Target, a bacterial thioesterase: MSQTFSTPIELRFSDLDLYGHVNSVVYFTYLETARVKLFQDFFHDMTARNIFTLVVRAECDYKLPILFGDSLIVSVNIGRIGTSSFDLDYRLHDGSEKTYATARTTMVCFDNVRKTTIPVPNSITTMA

Starting design, a 64-residue minibinder: MEQYERITLDAKRVSPNRLTLTLSVETDDGTVELEVSLSLEEFFLNFLPILRQLATELRERLRS

In silico complex, binder last:
Amino acid sequence: MSQTFSTPIELRFSDLDLYGHVNSVVYFTYLETARVKLFQDFFHDMTARNIFTLVVRAECDYKLPILFGDSLIVSVNIGRIGTSSFDLDYRLHDGSEKTYATARTTMVCFDNVRKTTIPVPNSITTMA
Amino acid sequence: MEQYERITLDAKRVSPNRLTLTLSVETDDGTVELEVSLSLEEFFLNFLPILRQLATELRERLRS
Repeated sequence: MSQTFSTPIELRFSDLDLYGHVNSVVYFTYLETARVKLFQDFFHDMTARNIFTLVVRAECDYKLPILFGDSLIVSVNIGRIGTSSFDLDYRLHDGSEKTYATARTTMVCFDNVRKTTIPVPNSITTMA
Repeated sequence: MEQYERITLDAKRVSPNRLTLTLSVETDDGTVELEVSLSLEEFFLNFLPILRQLATELRERLRS
């Protein structure tokens, strides 16, 4: 059973469009905030080794708008694990059954010294 | 829940320092796709502003 990690995300007034909805592009910044907060030790370890974790694909399925005053929680789990890539699966929700969006990012670990990808580290498999 | 919109970003490395970024927006009215070439540096430094501009352009193409 995969582990799910969750964090609340603070909405900002500047996130809203003229209609009072969170701009669709801003949802991707919530994904980034969540993965950095929740996998902080992993990213710190990789950066110390000159390994970048790159987003090479991102998808977001928008289901309901997020309005100012709404509660926003981002839940993340590790999904597919390939040889050199892995997926993070996201759910943007209010802490109960209301789902604003689901998303997925495909991540690659990139050795910045050698300019090449590396196999998915065991630490990712352990957190799955 | 049924979705009302789907945004997809896909970055493919085409050389050591260059990416092709494909942005797709799917709505009830159809799908529009835009492709741009970026350096790795442009991608890291400018990702969010580029994404906002591309998404705006694609939505305008779907809705006038």

The site combines an exposed strand edge, target V56 to Y62, with a neighboring helix carrying target V25 and F28. The binder's first strand pairs with that edge through backbone hydrogen bonds, its helix lies against the target helix, and a loop approaches target F52, L54 and F110. All structures and binding effects described here are predicted by computation, and none has been measured.

Each candidate is built on the working design, the best one so far, and compared with it. Residues belong to the binder unless marked as the target's.

## Candidate 1: L9F, K12L

Both mutations sit in the first strand, where L9 forms a backbone hydrogen bond with target A58 and K12 has no consistent partner. The pair is computed to be unfavorable and is dropped. The candidate cannot be placed reliably on the target, so the contacts do not show which mutation is responsible.

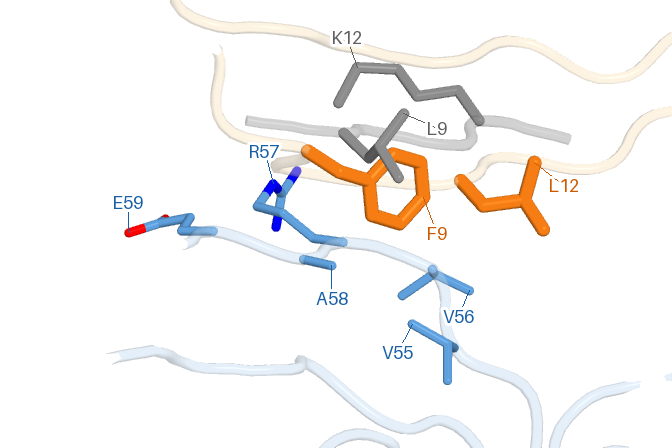
L9F and K12L overlaid on the earlier pose beside target V55 to E59, with old side chains in gray, new ones in orange and target residues in blue. Here and below, any dashes link polar atoms that lie close in one sampled model; the text goes by what most predictions agree on, which may be fewer bonds.

## Candidate 2: R6N

R6, in the first strand, forms salt bridges with target E59 and D61. Replacing it with asparagine is computed to be unfavorable, so R6 stays. No dependable binding pose emerges. A short, neutral side chain cannot form those salt bridges, which probably help hold the strand in place.

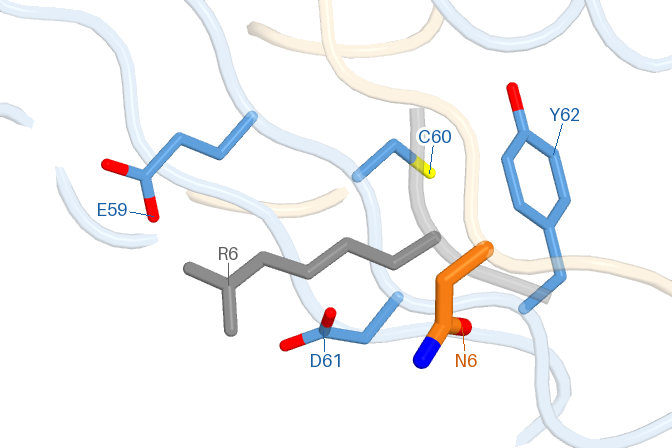
R6N overlaid on the earlier pose, with target E59, C60, D61 and Y62.

## Candidate 3: E5R

E5 rests against target Y62 and shares a backbone hydrogen bond with it. The charge reversal is computed to be favorable, and E5R enters the working design.

R5 keeps the hydrogen bond but not the packing. Y4 trades its backbone bond to target Y62 and its contact with target K63 for one with target S24, Q3 leaves target D61, and F44 reaches target F110. A positive charge may suit the nearby acidic stretch of the target, though R5 forms no salt bridge.

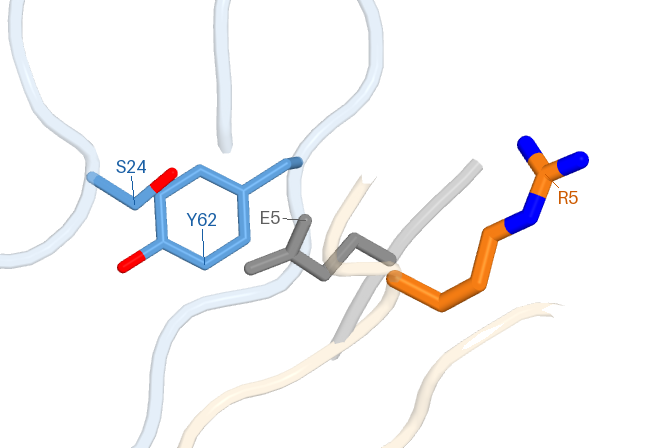
E5R beside target S24 and Y62.

## Candidate 4: L9P, F44H

L9 pairs with the backbone of target A58, while loop residue F44 lies against target F52, L54 and F110. Together the mutations are computed to be strongly unfavorable, and neither is kept. The pose becomes uncertain. Proline lacks a backbone NH and likely disrupts strand pairing, while histidine brings polarity to a hydrophobic patch, but their effects cannot be separated.

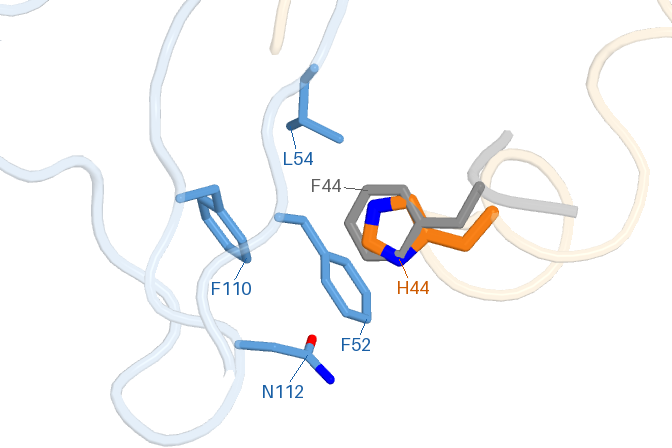
F44H overlaid on the earlier pose, with target F52, L54, F110 and N112.

## Candidate 5: F44R, L45F

F44 covers target F52, L54 and F110, and its loop neighbor L45 makes no regular contact. This candidate is computed to be favorable and becomes the working design.

R44 retains only target F52, and F45 has no steady partner in this model. Elsewhere, F43 gains packing with target V55, as does R6 with target E59. The loop may settle differently, but the contacts at the mutated positions do not explain the gain.

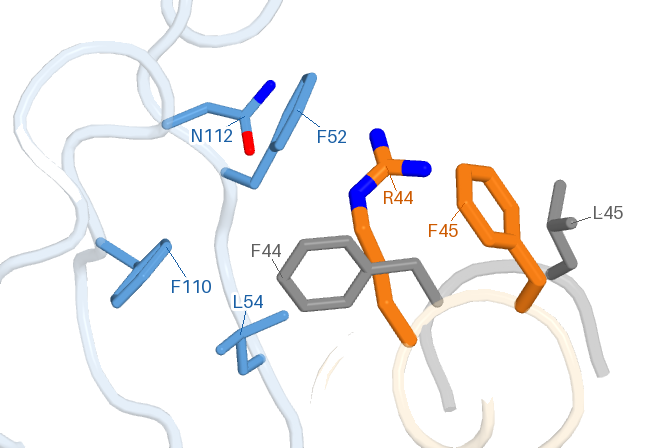
F44R and L45F near target F52, L54, F110 and N112.

## Candidate 6: A55V

A55, in the binder's helix, only grazes target V25. Valine here is computed to be favorable and is carried forward. The binder's V55 now packs against target V25, while R6 loses its packing with target E59. The two added methyl groups plausibly fill a small hydrophobic gap between the helices.

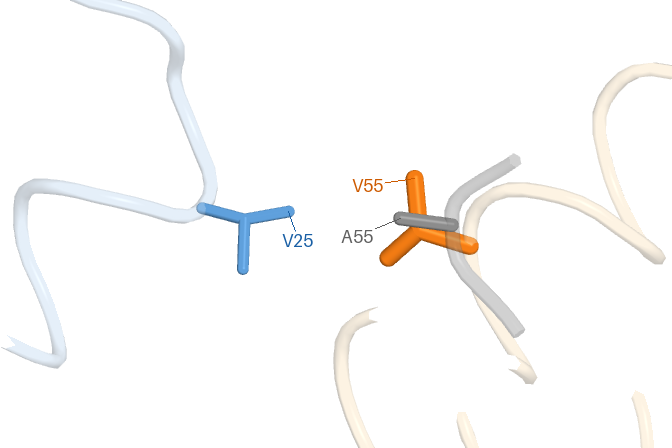
A55V opposite target V25.

## Candidate 7: R5L, L40I, R44V

R5 bonds to the backbone of target Y62. In the loop, L40 contacts target F110, and R44 by now just brushes target L54. The combination is computed to be unfavorable and is set aside.

All three new residues keep those contacts, and L5 adds packing with target Y62. However, the binder shifts, gaining contacts at Q3 and Y4 while M1, T8 and F45 lose theirs with target H21, E59 and F52, respectively. The shift or the removal of two positive charges may account for the result.

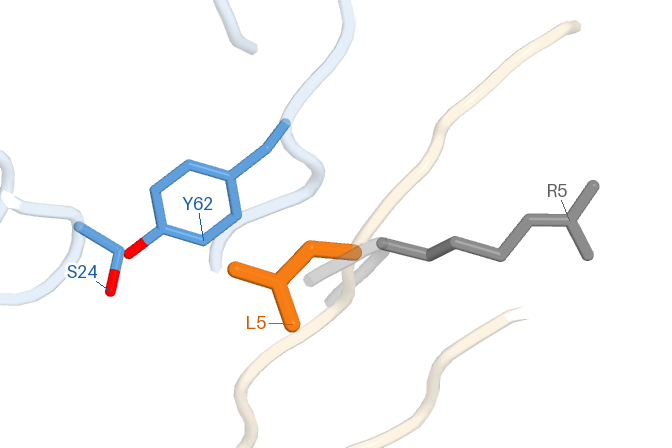
R5L beside target S24 and Y62.

## Candidate 8: L48V, Q53E, E60R

Of these three helix residues, only L48 engages the target, at its F28, T29 and E32. The candidate is computed to be about neutral, leaving the working design unchanged. V48 reaches only target F28, and E53 and R60 remain without partners. Holding the aromatic ring may be the main job of position 48.

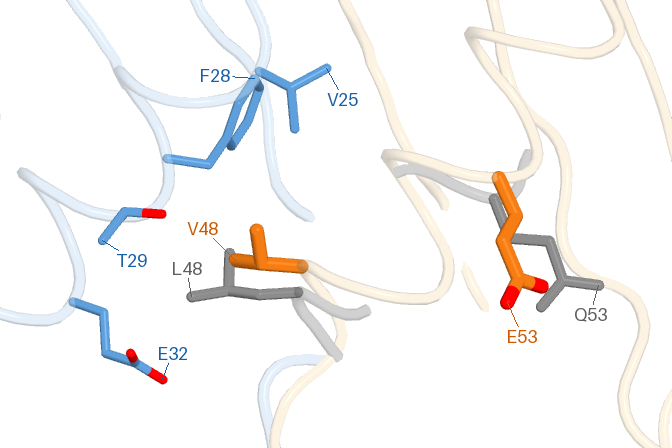
L48V and Q53E with target V25, F28, T29 and E32.

## Candidate 9: P16E, L48V

P16 sits in a loop away from the interface, and L48 touches target F28, T29 and E32. The effect is computed to be roughly neutral, and neither mutation is adopted. E16 finds no partner and V48 again keeps just target F28, supporting the idea that a smaller hydrophobic residue suffices here.

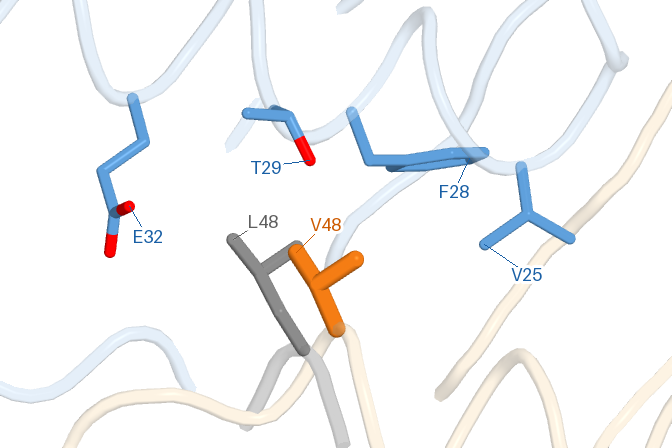
L48V facing target V25, F28, T29 and E32.

## Candidate 10: L51V

Helix residue L51 spans target V25 and F28. Shortening it is computed to be unfavorable, so leucine remains. V51 contacts target V25 alone, F45 comes off target F52, and F47 comes off target V55 and A58. Leucine's reach to target F28 seems to help seat the surrounding hydrophobic cluster.

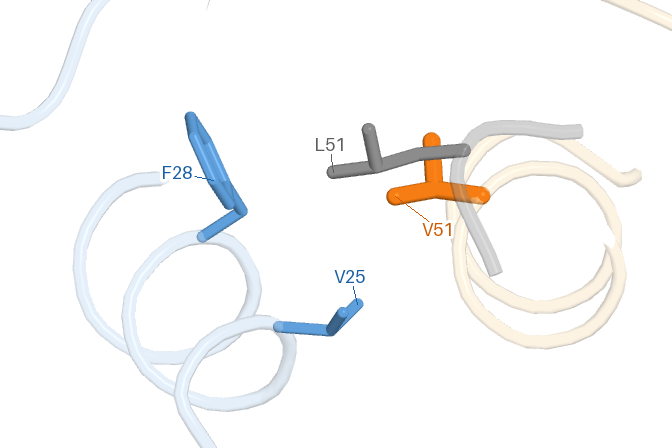
L51V with target V25 and F28.

## Candidate 11: R6K, T8V, L9F

Along the first strand, R6 forms salt bridges with target E59 and D61, T8 leans on target E59, and L9 bonds to the backbone of target A58. The set is computed to be favorable, and all three mutations join the working design.

K6 keeps both salt bridges and packs against both acidic residues, while V8 and F9 preserve their predecessors' contacts. Valine's preference for strands may contribute, but no single mutation can be credited. L9F also appears in candidate 1, so that result may reflect K12L or the different surrounding sequence.

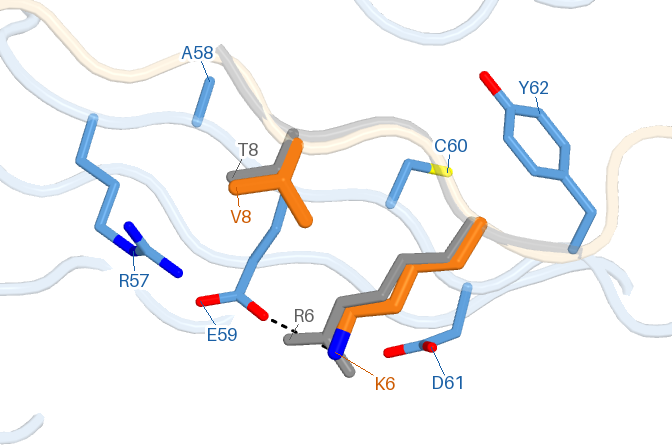
R6K and T8V along target R57 to Y62.

## Candidate 12: R5F, L51Y

R5 pairs with the backbone of target Y62, and L51 sits against target V25 and F28. Introducing the two aromatics is computed to be strongly unfavorable, and both are discarded.

F5 keeps the backbone bond and adds packing with target S24 and Y62, and Y51 retains both partners. Despite a few other new contacts, K6 loses its salt bridge to target D61, and F45 leaves target F52 and L54. The larger rings may fit locally while displacing other parts of the interface.

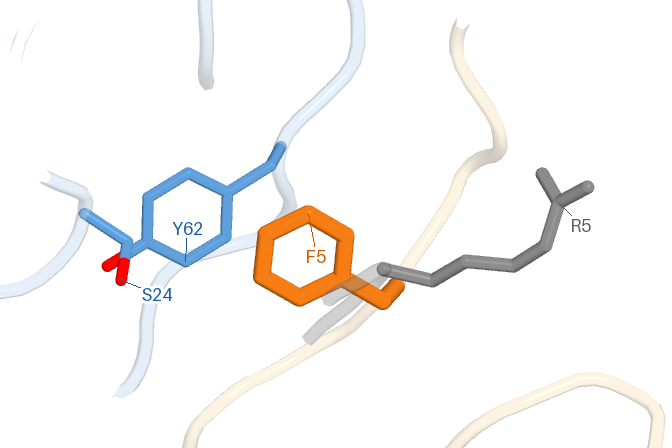
R5F beside target S24 and Y62.

## Candidate 13: D10T, F43L, L51I

Strand residue D10 forms a salt bridge with target R57, loop residue F43 lightly touches target V55, and L51 contacts target V25 and F28. This candidate is computed to be highly unfavorable and is not kept.

T10 only skims target V56 and R57, L43 stays marginal, and I51 misses target F28. F9 picks up target F28 and R44 reaches target F52, but F45 loses target F52, L54 and F110. Both the missing salt bridge and the poorer packing could contribute.

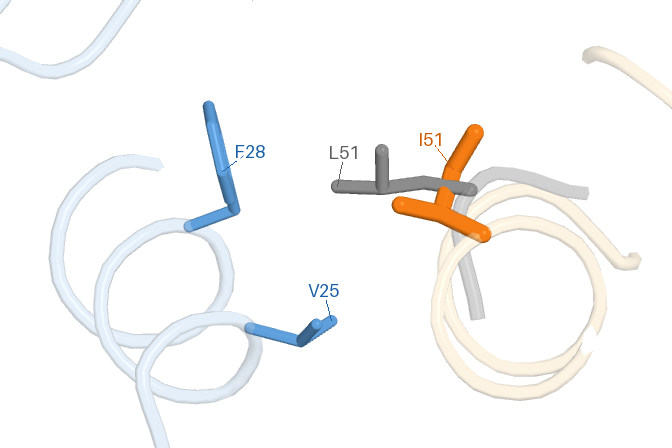
L51I with target V25 and F28.

## Candidate 14: P16E, F43L

Both positions are in loops, P16 out of contact and F43 just reaching target V55. The pair is computed to be unfavorable, and the working design stands.

E16 touches nothing, and L43 grazes target V55 and V56. F9 and R44 gain contacts, but F45 loses target L54 and F110, and F47 loses target F28. Since P16E is tolerated in candidate 9, F43L is the likelier cause, perhaps because F43 positions the neighboring aromatics.

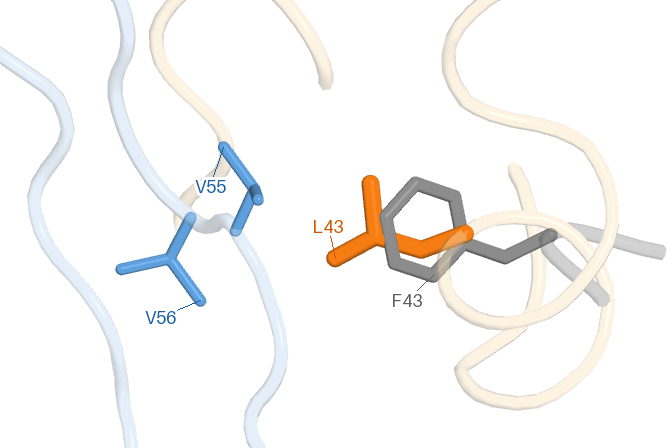
F43L near target V55 and V56.

## Candidate 15: L48D

In the working design, L48 lies against target F28 and E32. Aspartate is computed to be strongly unfavorable and is rejected. D48 forms a hydrogen bond with target T29, but the leucine's packing disappears and F45 loses target L54 and F110. One hydrogen bond probably cannot repay placing a negative charge beside an aromatic ring and a glutamate.

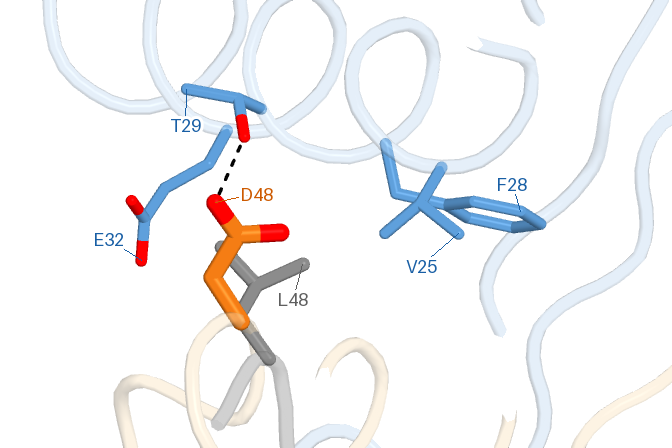
L48D facing target V25, F28, T29 and E32.

## Candidate 16: I7N, R13Q

In the first strand, I7 packs against target F28 and Y62 and pairs with the backbone of target C60, while R13 hydrogen-bonds to the backbone of target K115. The double mutation is computed to be very unfavorable and is dropped. No reliable pose is found. A polar amide between two aromatic rings is a plausible cause, though R13Q may share the responsibility.

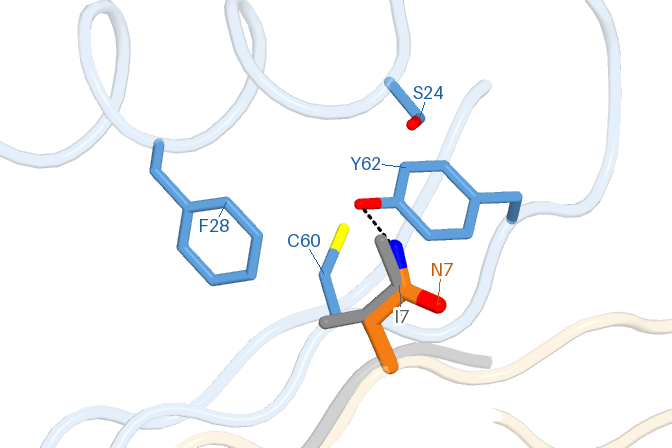
I7N overlaid on the earlier pose, with target S24, F28, C60 and Y62.

## Candidate 17: E2N, R5E, F45L

E2, near the N terminus, brushes target S24, R5 bonds to the backbone of target Y62, and F45 covers target F52, L54 and F110. The changes are computed to be strongly unfavorable, and none is retained.

E5 keeps the backbone bond, but N2 and L45 have no lasting contacts. R44 gains target F52, and F47 loses target A58. Two of the mutations restore starting residues, so the result fits a role for the ring at 45 and the charge at 5 without isolating either.

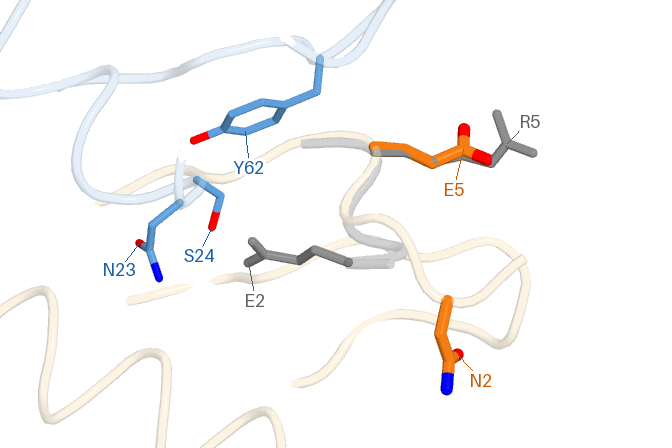
R5E and E2N with target N23, S24 and Y62.

## Candidate 18: L51K

L51 occupies the hydrophobic surface formed by target V25 and F28. Lysine there is computed to be highly unfavorable, so L51 stays. K51 makes only glancing contact with target F28, F45 loses target F52 and F110, and F47 loses target F28. The charged side chain likely resists burial and unsettles the cluster.

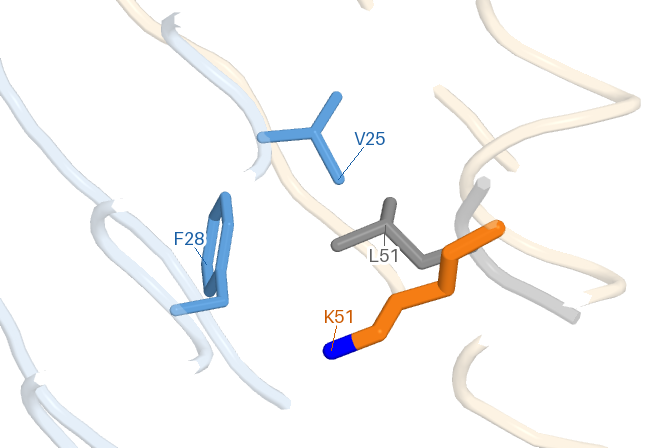
L51K with target V25 and F28.

## Candidate 19: P16E

Loop residue P16, which has no regular target contact, is mutated alone. The change is computed to be essentially neutral and is not adopted. E16 is also out of contact, which strengthens the inference that F43L drives the result of candidate 14.

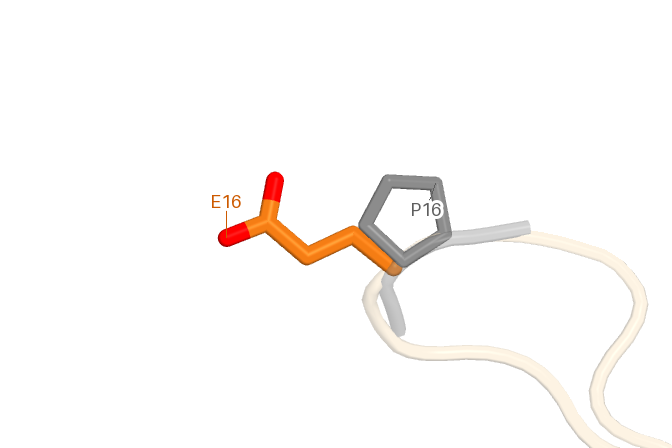
P16E, with no target residue near enough to be drawn.

## The resulting design

The overall best is candidate 11, which carries E5R, R6K, T8V, L9F, F44R, L45F and A55V. It is computed to be far more favorable than the start, and its interface is predicted with confidence.

Final sequence: MEQYRKIVFDAKRVSPNRLTLTLSVETDDGTVELEVSLSLEEFRFNFLPILRQLVTELRERLRS

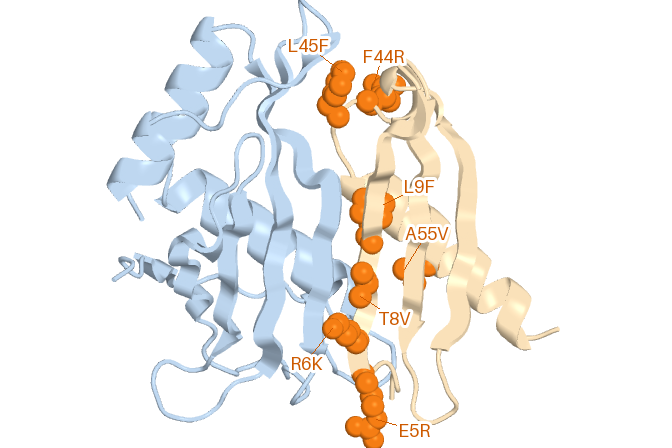
The final complex, with the target in pale blue, the binder in pale orange and side chains that differ from the start as orange spheres.

## What this target wants

The predictions favor a strand whose positions 5, 7, 9 and 11 pair with the backbone of target Y62, C60, A58 and V56. They favor lysine or arginine at 6, facing target E59 and D61, and arginine over glutamate at 5. Hydrophobic I7 against target F28 and Y62, acidic D10 beside target R57, and R13 reaching target K115 also appear worth keeping, although these are tested only in combinations.

On the helix, the predictions favor nonpolar side chains against target V25 and F28: leucine or valine at 48, leucine at 51, and valine over alanine at 55. F47 extends this cluster, and F45 covers target F52, L54 and F110, possibly supported by F43.

The predictions argue against aspartate at 48, lysine or valine at 51, loss of the positive charge at 6 and, probably, proline within the pairing strand. New local contacts are not expected to help binding when they come at the cost of the salt bridges or the aromatic packing around F45 and F47.